Interviewer: The target is Activator of Hsp90 ATPase homologue 1/2-like C-terminal domain-containing protein: MKGVRMASGKDLQVSTFGYISRCPVQVYEAIADPRQLERYFATGGVSGRLETGSTVYWDFVDFPGAFPVQVVSATQAEHIELRWGQANELRSVNFEFEPFRNFTRTKLTITEGSWPLTPAGAQEALGSQMGWTGMLSALKAWLEYGVNLRDGFYKQ

The starting antibody Fv, numbered sequentially along each chain: VH: EVQLLESGGGLVQPGGSLRLSCAASGFPFSYYRMSWVRQAPGKGLELVSDITSKDQKYATYYSDSVKDRFTISRDDSKNTLYLQMNSLRAEDTAVYYCTVAWRYVFLYWGQGTLVTVSS VL: DIQLTQSPSSLSASVGDRVTITCRASQSLIENGIKKLHWYQQKPGKAPKLLIYRGSTLHSGVPSRFSGSGSGTDFTLTISSLQPEDFATYYCQHDGGDPRTFGGGTKVEIK

Co-folded model of the target and the binder:
Amino acid sequence: MKGVRMASGKDLQVSTFGYISRCPVQVYEAIADPRQLERYFATGGVSGRLETGSTVYWDFVDFPGAFPVQVVSATQAEHIELRWGQANELRSVNFEFEPFRNFTRTKLTITEGSWPLTPAGAQEALGSQMGWTGMLSALKAWLEYGVNLRDGFYKQ
Amino acid sequence: EVQLLESGGGLVQPGGSLRLSCAASGFPFSYYRMSWVRQAPGKGLELVSDITSKDQKYATYYSDSVKDRFTISRDDSKNTLYLQMNSLRAEDTAVYYCTVAWRYVFLYWGQGTLVTVSS
Amino acid sequence: DIQLTQSPSSLSASVGDRVTITCRASQSLIENGIKKLHWYQQKPGKAPKLLIYRGSTLHSGVPSRFSGSGSGTDFTLTISSLQPEDFATYYCQHDGGDPRTFGGGTKVEIK
């Protein structure tokens, strides 16, 4: 910020979704419970459960370096809001757990923003879109088939 | 299959009391906000009260029209929602619906139970 | 308190007609890009059932002839080609804050 804050009504957001053949609380717990999340996503370790107002640390064996994740709100079976990133550019991540088929299936939507509408911001947003879609796929594989889809995924 | 079955309605005099029950099944009851919505004969819908999940500490809401007269509660071990209605008035005459909500979207509704308050 | 005004309060229409119902809020119902306005159908003698949530998303099993549009304070429910089973009362509902309220309803009748 060189003394001017740019207002943008065109900031980039990304969103991805998938349907998981489990009830919303099971899908929620696969993210909020550190013993599950570290099995398919944050494989380097998760420091604690996602609880409203807490800060947890996520680490990845394929991209080492634990980083803080602020839990803005966590409503079991319904919604999680996280904030993370650079200290002056924190981004919000939202998980929504929408029930389908009489609570036997869940639409999980993951949304993150914002990035500036620039080539660099677009590259970061595209990378984030790819990463969350990978997480969603790994979560589905974990819950429905009991496999760690992320294992070896980034290894040459 | 989600089922919500209301009971406890009936005829009562002004100033009387009734307790409504809603037996819930087919979904994980304890994780969701539950609500009572009423409809006076020939009239529209009014949210009467709701109660949040255990995770949200069972926080309650009451419309001004029923505040201090009605008490919402739930028993998660019995999958049952309750509405204790005291000091009933003629304007409380309505069909009372039990609902389960997702983020204040009322996903499923019971058949309703009729409460008639008259002399 | 947020007020919802539905119009018209009633209408008569024939099978095959395009029907449009409006719901106007006394303040914006957009929060973090989410439209906090939902639509319900109630047939005579039956409980309401969800049609559309968050302005435009069809609930599972709702026919594609139903659509929702609008933003801010003005929302519309459209039935593109009215069918015999669509004669009912339609209610909007907001979740923009306490108290959460319903519109007054729009009764759709056979002409």
């Amino acid at each position: 910020m060189k003394g001017v804050r740019m207002a943008s009504g065109k900031d980039l957001q990304v969103s991805t979704f998938g349907y998981i053949s489990r009830c919303p609380v099971q899908v929620y717990e696969a993210i909020a419970d550190p013993r599950q999340l570290e099995r398919y996503f944050a494989t380097g370790g998760v420091s604690g459960r996602l609880e409203t107002g807490s800060t947890v640390y996520w680490d990845f064996v394929d991209f080492p370096g634990a980083f803080p994740v602020q839990v803005v709100s966590a409503t079991q079976a319904e919604h999680i809001e996280l904030r993370w990133g650079q200290a002056n550019e924190l981004r919000s991540v939202n998980f929504e757990f929408e029930p389908f088929r009489n609570f036997t299936r869940t639409k999980l939507t993951i949304t993150e923003g914002s990035w500036p509408l620039t080539p660099a911001g677009a590259q970061e947003a595209l990378g984030s879109q790819m990463g969350w879609t990978g997480m969603l796929s790994a979560l589905k594989a974990w819950l429905e088939y009991g496999v760690n889809l992320r294992d070896g995924f980034y290894k040459q | 299959e989600v089922q919500l079955l209301e009971s406890g309605g009936g005829l009562v005099q002004p100033g009387g009391s009734l307790r409504l029950s809603c037996a819930a099944s087919g979904f994980p009851f304890s994780y969701y906000r539950m609500s009572w919505v009423r409809q006076a004969p020939g009239k529209g819908l009014e949210l009467v009260s709701d109660i949040t999940s255990k995770d949200q500490k069972y926080a309650t809401y009451y419309s001004d029209s029923v505040k201090d007269r009605f008490t919402i509660s739930r028993d998660d071990s019995k999958n049952t929602l309750y509405l204790q209605m005291n000091s009933l008035r003629a304007e409380d005459t309505a069909v009372y619906y039990c609902t389960v909500a997702w983020r204040y979207v009322f996903l499923y509704w019971g058949q309703g139970t009729l409460v008639t308050v008259s002399s | 308190d947020i007020q919802l005004t539905q119009s018209p309060s009633s209408l008569s229409a024939s099978v095959g007609d395009r029907v449009t119902i409006t719901c106007r809020a006394s303040q914006s119902l957009i929060e973090n890009g989410i439209k906090k306005l939902h639509w319900y159908q109630q047939k005579p003698g039956k409980a309401p059932k969800l049609l559309i949530y968050r302005g435009s998303t069809l609930h599972s099993g709702v026919p594609s002839r139903f659509s929702g549009s609008g933003s801010g304070t003005d929302f519309t429910l459209t039935i593109s080609s009215l069918q015999p089973e669509d004669f009912a009362t339609y209610y909007c509902q907001h979740d923009g804050g306490d108290p959460r309220t319903f519109g007054g309803g729009t009764k759709v009748e056979i002409k």

Designer: All structures and binding effects here are computed, not measured.

Interviewer: The first candidate has heavy-chain tyrosine in place of Phe27, tryptophan in place of Tyr32 and threonine in place of Leu107. What do the originals touch?

Designer: Phe27 and Tyr32 rest on target Phe103, Tyr32 also meets target Ala77, and Leu107 grazes target Pro99 and Phe103. Predicted binding is far weaker, so the starting design remains the reference. No reliable pose emerges; the enlarged rings may crowd target Phe103.

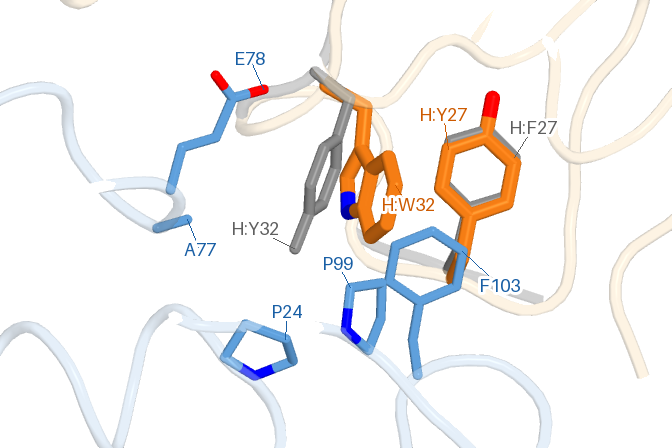
Heavy Trp32 and Tyr27, laid onto the reference pose near target Ala77 and Phe103, with old side chains gray, new ones orange and target residues blue. The close-ups each come from a single predicted structure, whose polar contacts are dashed; the text follows the consensus of the predictions, so the two can differ.

Interviewer: What about leucine in place of heavy Arg103, with serine in place of light Gly97?

Designer: The arginine lies against target Glu78 and His79 and forms a salt bridge with target Glu96; the glycine has no lasting contact. Predicted affinity is essentially unchanged. Leucine keeps only Glu78, while heavy Tyr31 and Tyr32 gain packing, so this salt bridge looks dispensable.

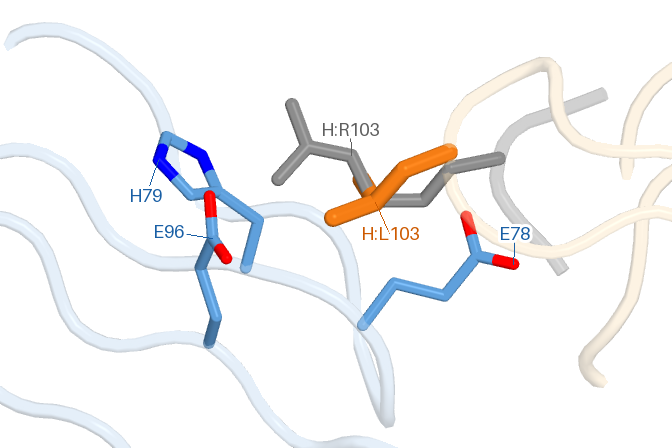
Leucine in place of heavy Arg103, beside target Glu78, His79 and Glu96.

Interviewer: And alanine in place of both heavy Ser30 and Phe106, plus leucine in place of light Asp98?

Designer: None holds a steady target contact. The candidate scores level with the reference. The new side chains stay off the target too, and gains and losses elsewhere may cancel.

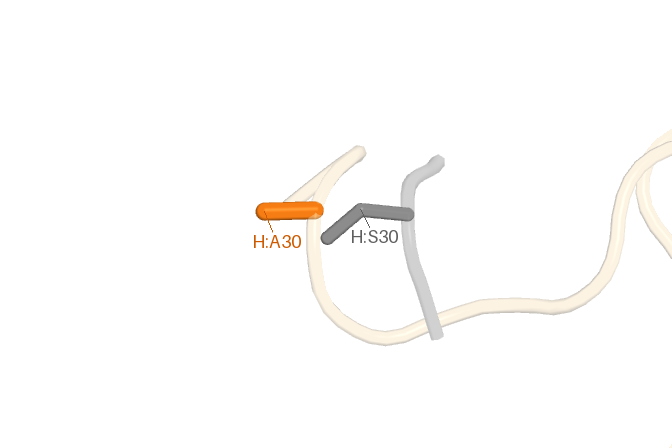
Alanine in place of heavy Ser30, with no target residue close enough to draw.

Interviewer: Take serine in place of heavy Asp55 and tyrosine in place of heavy Trp102.

Designer: Asp55, in CDR-H2, hydrogen-bonds to the backbone of target Gln76. Trp102, in CDR-H3, covers target Phe97, Glu98 and Pro99 and bonds to the Phe97 backbone. Computed binding holds steady. Both bonds disappear, but tyrosine covers the same strand and bonds to target Glu96 and the Glu78 backbone, which may compensate.

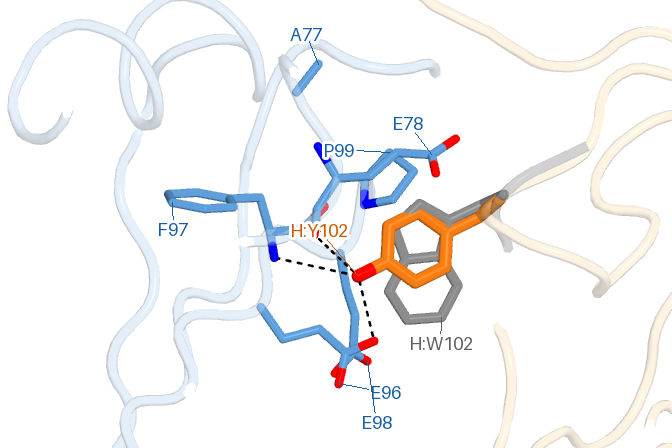
Tyrosine in place of heavy Trp102, beside target Glu78 and Glu96 through Pro99.

Interviewer: How about methionine in place of heavy Gln56, histidine in place of heavy Tyr108 and valine in place of light Arg54?

Designer: Gln56 touches target Thr75, Tyr108 leans on target Phe103, and Arg54 pairs with target Glu96. Predicted affinity decreases sharply, and the complex has no trustworthy arrangement. Valine cannot form that salt bridge, one plausible cause among the three substitutions.

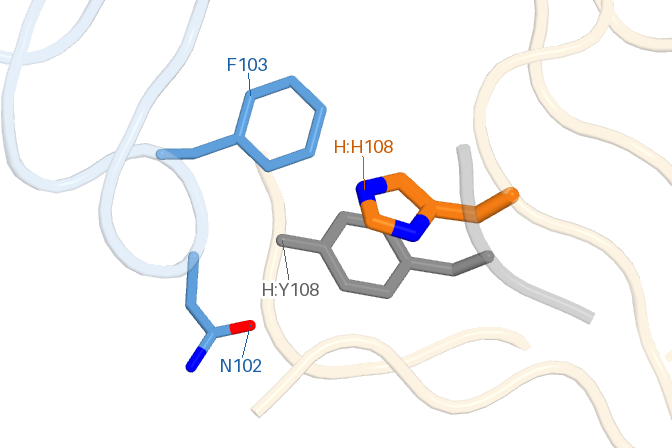
Histidine in place of heavy Tyr108, near target Asn102 and Phe103.

Interviewer: What of heavy-chain glutamate in place of Pro28, phenylalanine in place of Tyr32 and threonine in place of Asp55?

Designer: Pro28 and Tyr32, in CDR-H1, both contact target Phe103, and Asp55 holds target Gln76. This comes out far behind in the prediction. The pose is too uncertain to read, though trading a rigid, nonpolar proline for a charge beside an aromatic ring could be costly.

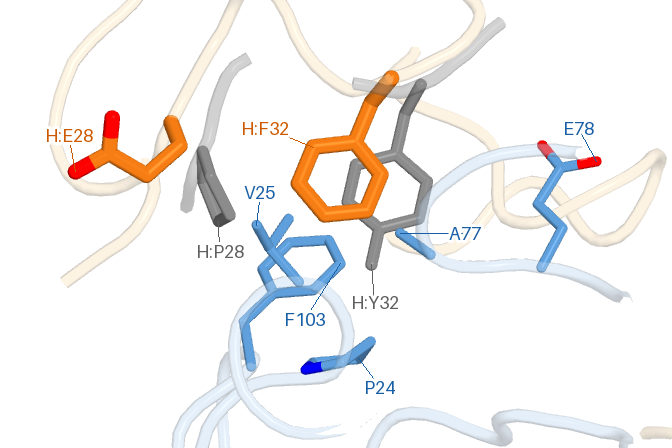
Phenylalanine in place of heavy Tyr32 and glutamate in place of heavy Pro28, near target Val25, Ala77 and Phe103.

Interviewer: Suppose alanine goes in place of heavy Thr52, and leucine in place of light Asp98.

Designer: Neither original steadily touches the target. Predicted binding is stronger, and this becomes the reference. The replacements make no contact either, so the interface offers no explanation. The leucine also appears in an earlier, level candidate, so any benefit from it may depend on its company.

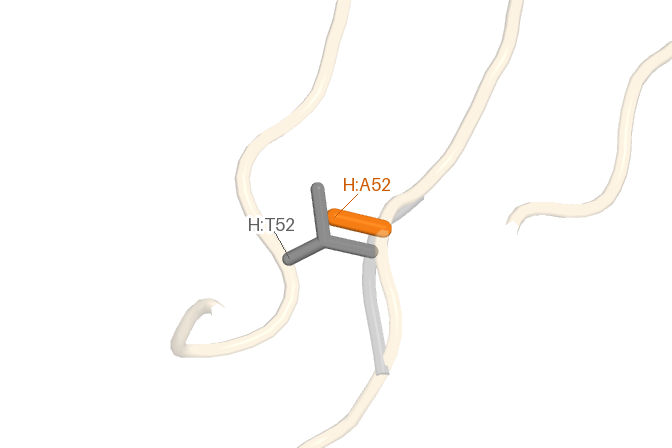
Alanine in place of heavy Thr52, with no target residue within drawing range.

Interviewer: Now leucine in place of each of heavy Ala101, heavy Arg103 and light Gly96?

Designer: Ala101 brushes target Glu78, Arg103 has its salt bridge to target Glu96, and Gly96 is off the interface. The prediction is a near tie, so the reference stays. Heavy Leu103 lies against both glutamates, suggesting that packing along their side chains can stand in for charge pairing.

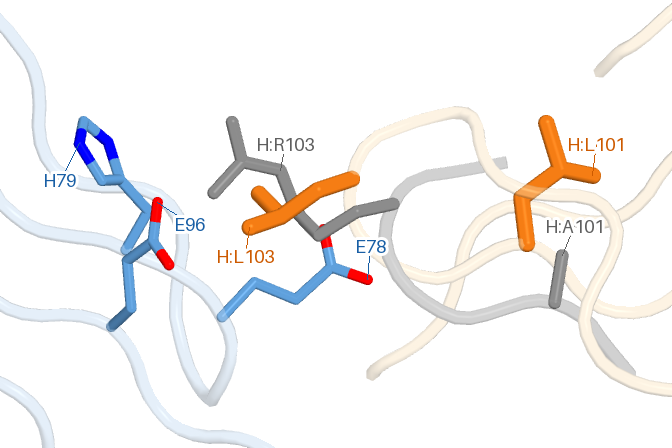
Leucines in place of heavy Arg103 and Ala101, near target Glu78, His79 and Glu96.

Interviewer: What happens with leucine in place of heavy Tyr32 and lysine in place of heavy Trp102?

Designer: Tyr32 sits on target Phe103, while Trp102 spans target Glu78 and Glu96 through Pro99. Computed binding goes down steeply, with no dependable pose. Lysine might seem suited to the glutamates, but losing two broad rings probably removes too much packing surface.

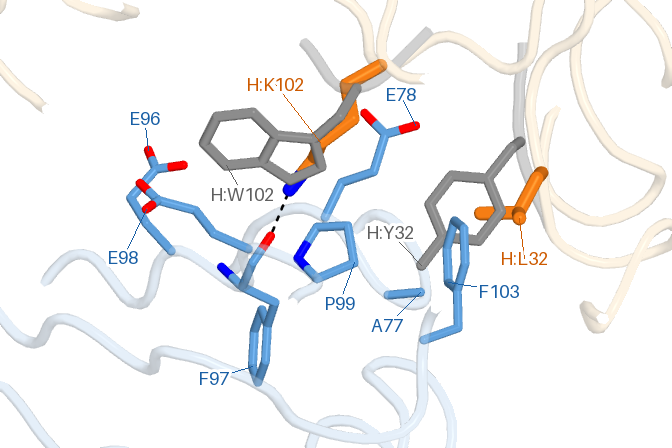
Lysine in place of heavy Trp102 and leucine in place of heavy Tyr32, near target Glu78, Phe97, Pro99 and Phe103.

Interviewer: Consider leucine in place of heavy Tyr31, valine in place of heavy Trp102 and arginine in place of light Tyr53.

Designer: Tyr31 touches target Val25, Gln76 and Ala77, Trp102 covers the strand around target Phe97, and framework Tyr53 hydrogen-bonds to target Glu98. The candidate scores below the reference. Arginine gains a salt bridge to Glu98, but leucine keeps only Val25, and valine reaches just target Pro99 and Phe103, without the backbone bond. The losses apparently outweigh the new charge pair.

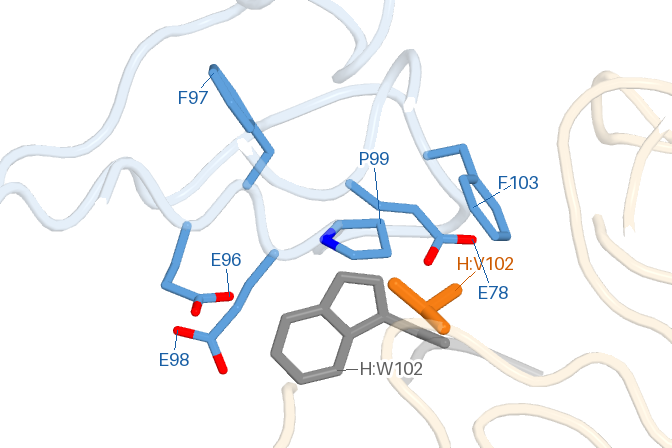
Valine in place of heavy Trp102, near target Phe97, Glu98, Pro99 and Phe103.

Interviewer: And heavy-chain alanine in place of Ser30, with leucine in place of both Arg103 and Tyr104?

Designer: Only Arg103 engages the target, at Glu78, His79 and Glu96. Predicted affinity increases, making this the reference. Leu103 packs against both glutamates, and light Ser60 picks up target Phe100. The other two substitutions have appeared in level candidates, which hints at Leu104 or the combination, although Leu104 makes no steady contact.

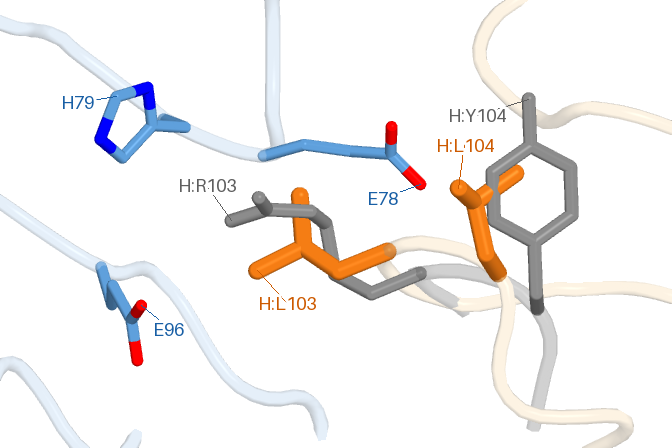
Leucines in place of heavy Arg103 and Tyr104, near target Glu78, His79 and Glu96.

Interviewer: How about heavy-chain histidine in place of Pro28, glutamate in place of Gln56 and asparagine in place of Leu103?

Designer: The originals meet target Phe103, Thr75 and the Glu78–Glu96 pair, respectively. Predicted binding is weaker. Histidine leaves Phe103 for target Val25, asparagine hardly reaches the glutamates, and the new Glu56 sits near target Glu78. Lost packing and like-charge repulsion may both contribute.

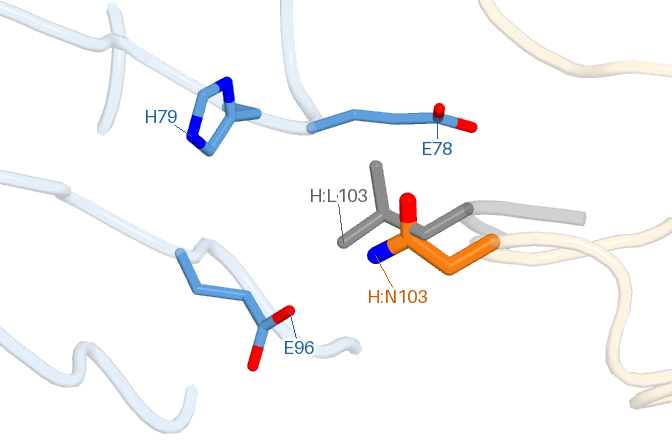
Asparagine in place of heavy Leu103, beside target Glu78, His79 and Glu96.

Interviewer: What about tryptophan in place of heavy Pro28, leucine in place of heavy Tyr108 and phenylalanine in place of light Tyr53?

Designer: Pro28 rests on target Phe103, Tyr108 now only skims it, and Tyr53 bonds to target Glu98. This comes out behind in the prediction. Leucine does pack against Phe103, but tryptophan shifts to target Cys23 and Val25, and phenylalanine lacks the hydroxyl for the Glu98 bond. Either loss could be responsible.

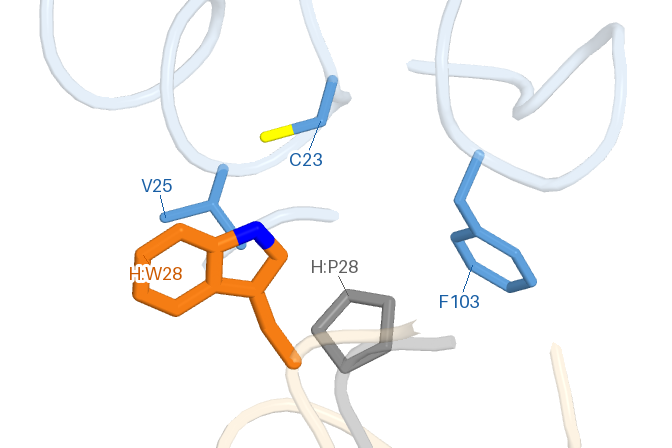
Tryptophan in place of heavy Pro28, near target Cys23, Val25 and Phe103.

Interviewer: Take tyrosine in place of heavy Leu103 and asparagine in place of light Arg54.

Designer: Leu103 lies against target Glu78 and Glu96, and Arg54, in CDR-L2, makes the remaining salt bridge to Glu96. Computed binding goes down a long way. Tyrosine keeps both contacts, adds target His79 and bonds through its backbone to Glu78, whereas asparagine loses the target. That points to the missing arginine, without isolating it.

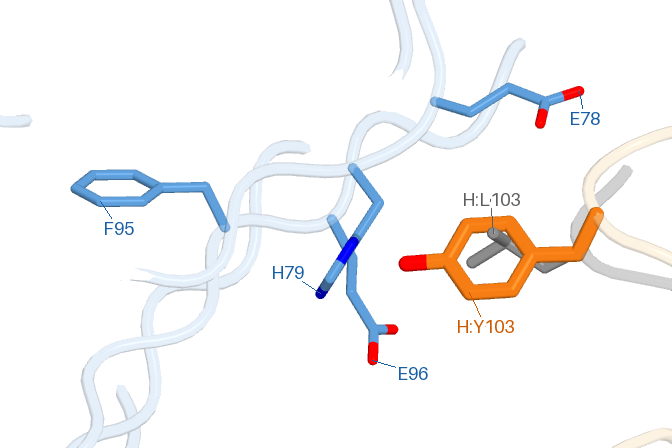
Tyrosine in place of heavy Leu103, near target Glu78, His79, Phe95 and Glu96.

Interviewer: And heavy-chain tryptophan in place of Tyr31, phenylalanine in place of Trp102 and serine in place of Tyr108?

Designer: Tyr31 contacts target Val25, Gln76 and Ala77, Trp102 bonds to the target Phe97 backbone, and Tyr108 skims target Phe103. The candidate scores far below the reference. Trp31 gives up Ala77, serine loses contact, and phenylalanine covers the strand without a hydrogen bond. Since tyrosine is tolerated at heavy 102, that ring may need a hydrogen-bond donor.

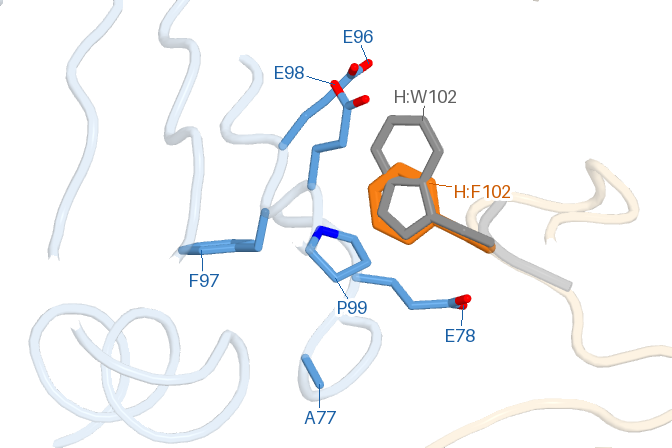
Phenylalanine in place of heavy Trp102, beside target Glu78, Phe97, Glu98 and Pro99.

Interviewer: What of heavy-chain glutamate in place of Lys54, leucine in place of Ala101 and isoleucine in place of Val105?

Designer: Ala101 brushes target Glu78; the others have no lasting contact. It comes out ahead in the prediction and becomes the reference. The contacts stay the same, so they don't explain the gain. Bulkier side chains might steady CDR-H3, but that is conjecture.

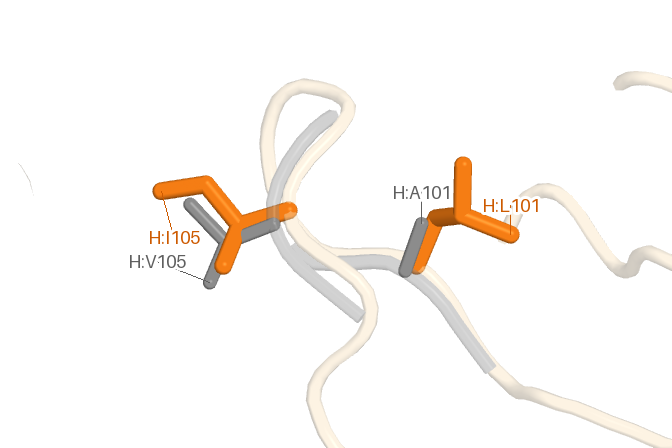
Leucine in place of heavy Ala101 and isoleucine in place of heavy Val105, with no target residue near enough to draw.

Interviewer: How about glycine in place of both heavy Pro28 and Asp55, with phenylalanine in place of light Ile34?

Designer: Pro28 packs against target Phe103, Asp55 bonds to target Gln76, and Ile34 grazes target Glu96. Predicted affinity decreases. Both glycines lose contact, heavy Gln56 slips off target Thr75, and phenylalanine adds no contact. Glycine removes side-chain surface and probably loosens both loops.

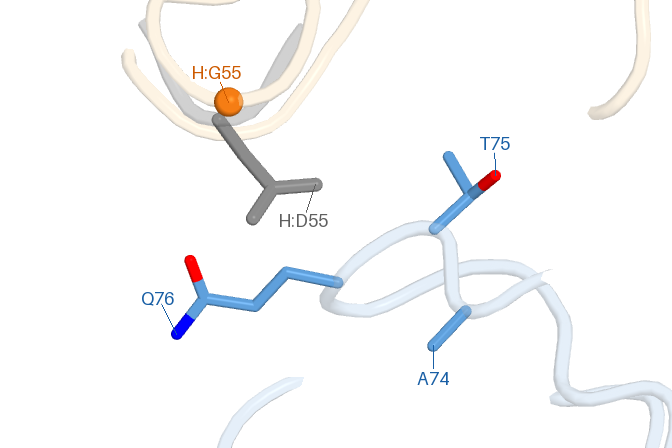
Glycine in place of heavy Asp55, near target Ala74, Thr75 and Gln76.

Interviewer: Which design is best overall?

Designer: The reference carrying heavy Ala30, Ala52, Glu54, Leu101, Leu103, Leu104 and Ile105, plus light Leu98. Its predicted binding is far stronger than the starting design's, with a confidently modelled interface: VH: EVQLLESGGGLVQPGGSLRLSCAASGFPFAYYRMSWVRQAPGKGLELVSDIASEDQKYATYYSDSVKDRFTISRDDSKNTLYLQMNSLRAEDTAVYYCTVLWLLIFLYWGQGTLVTVSS VL: DIQLTQSPSSLSASVGDRVTITCRASQSLIENGIKKLHWYQQKPGKAPKLLIYRGSTLHSGVPSRFSGSGSGTDFTLTISSLQPEDFATYYCQHDGGLPRTFGGGTKVEIK

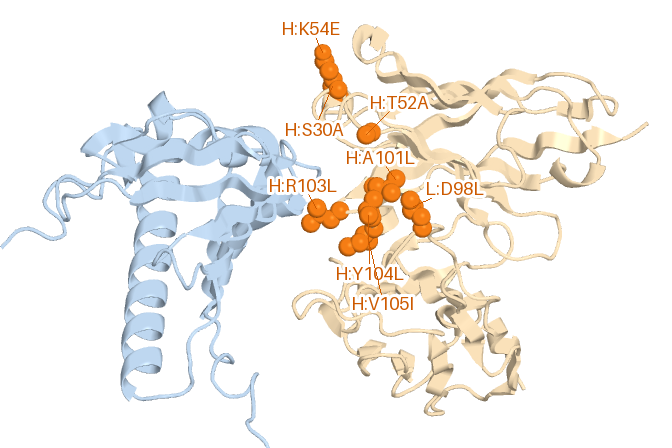
The final complex, with the target pale blue, the binder pale orange and side chains that differ from the start as orange spheres.

Interviewer: What does this target want from a binder?

Designer: The predictions favor surrounding target Phe103 with nonpolar and aromatic side chains: heavy Val2, Phe27, Pro28, Tyr32 and Tyr108. Along target Phe97 to Pro99, they favor a ring that can donate a hydrogen bond, tryptophan or possibly tyrosine, at heavy 102. Target Glu96 suits a positive partner at light Arg54, and target Glu98 a hydroxyl at light Tyr53. Heavy 103 needs no charge, since leucine packs against target Glu78 and Glu96. Heavy Tyr31, Asp55 and Gln56 hold the patch at target Val25, Thr75 and Gln76.

The predictions argue against replacing heavy Pro28, heavy Tyr32 or light Arg54, putting a nonaromatic residue at heavy 102, or adding negative charge at heavy 56, though every candidate combines substitutions, so individual blame is uncertain. They favor keeping that core and varying the loop positions around it, where most of the retained substitutions lie.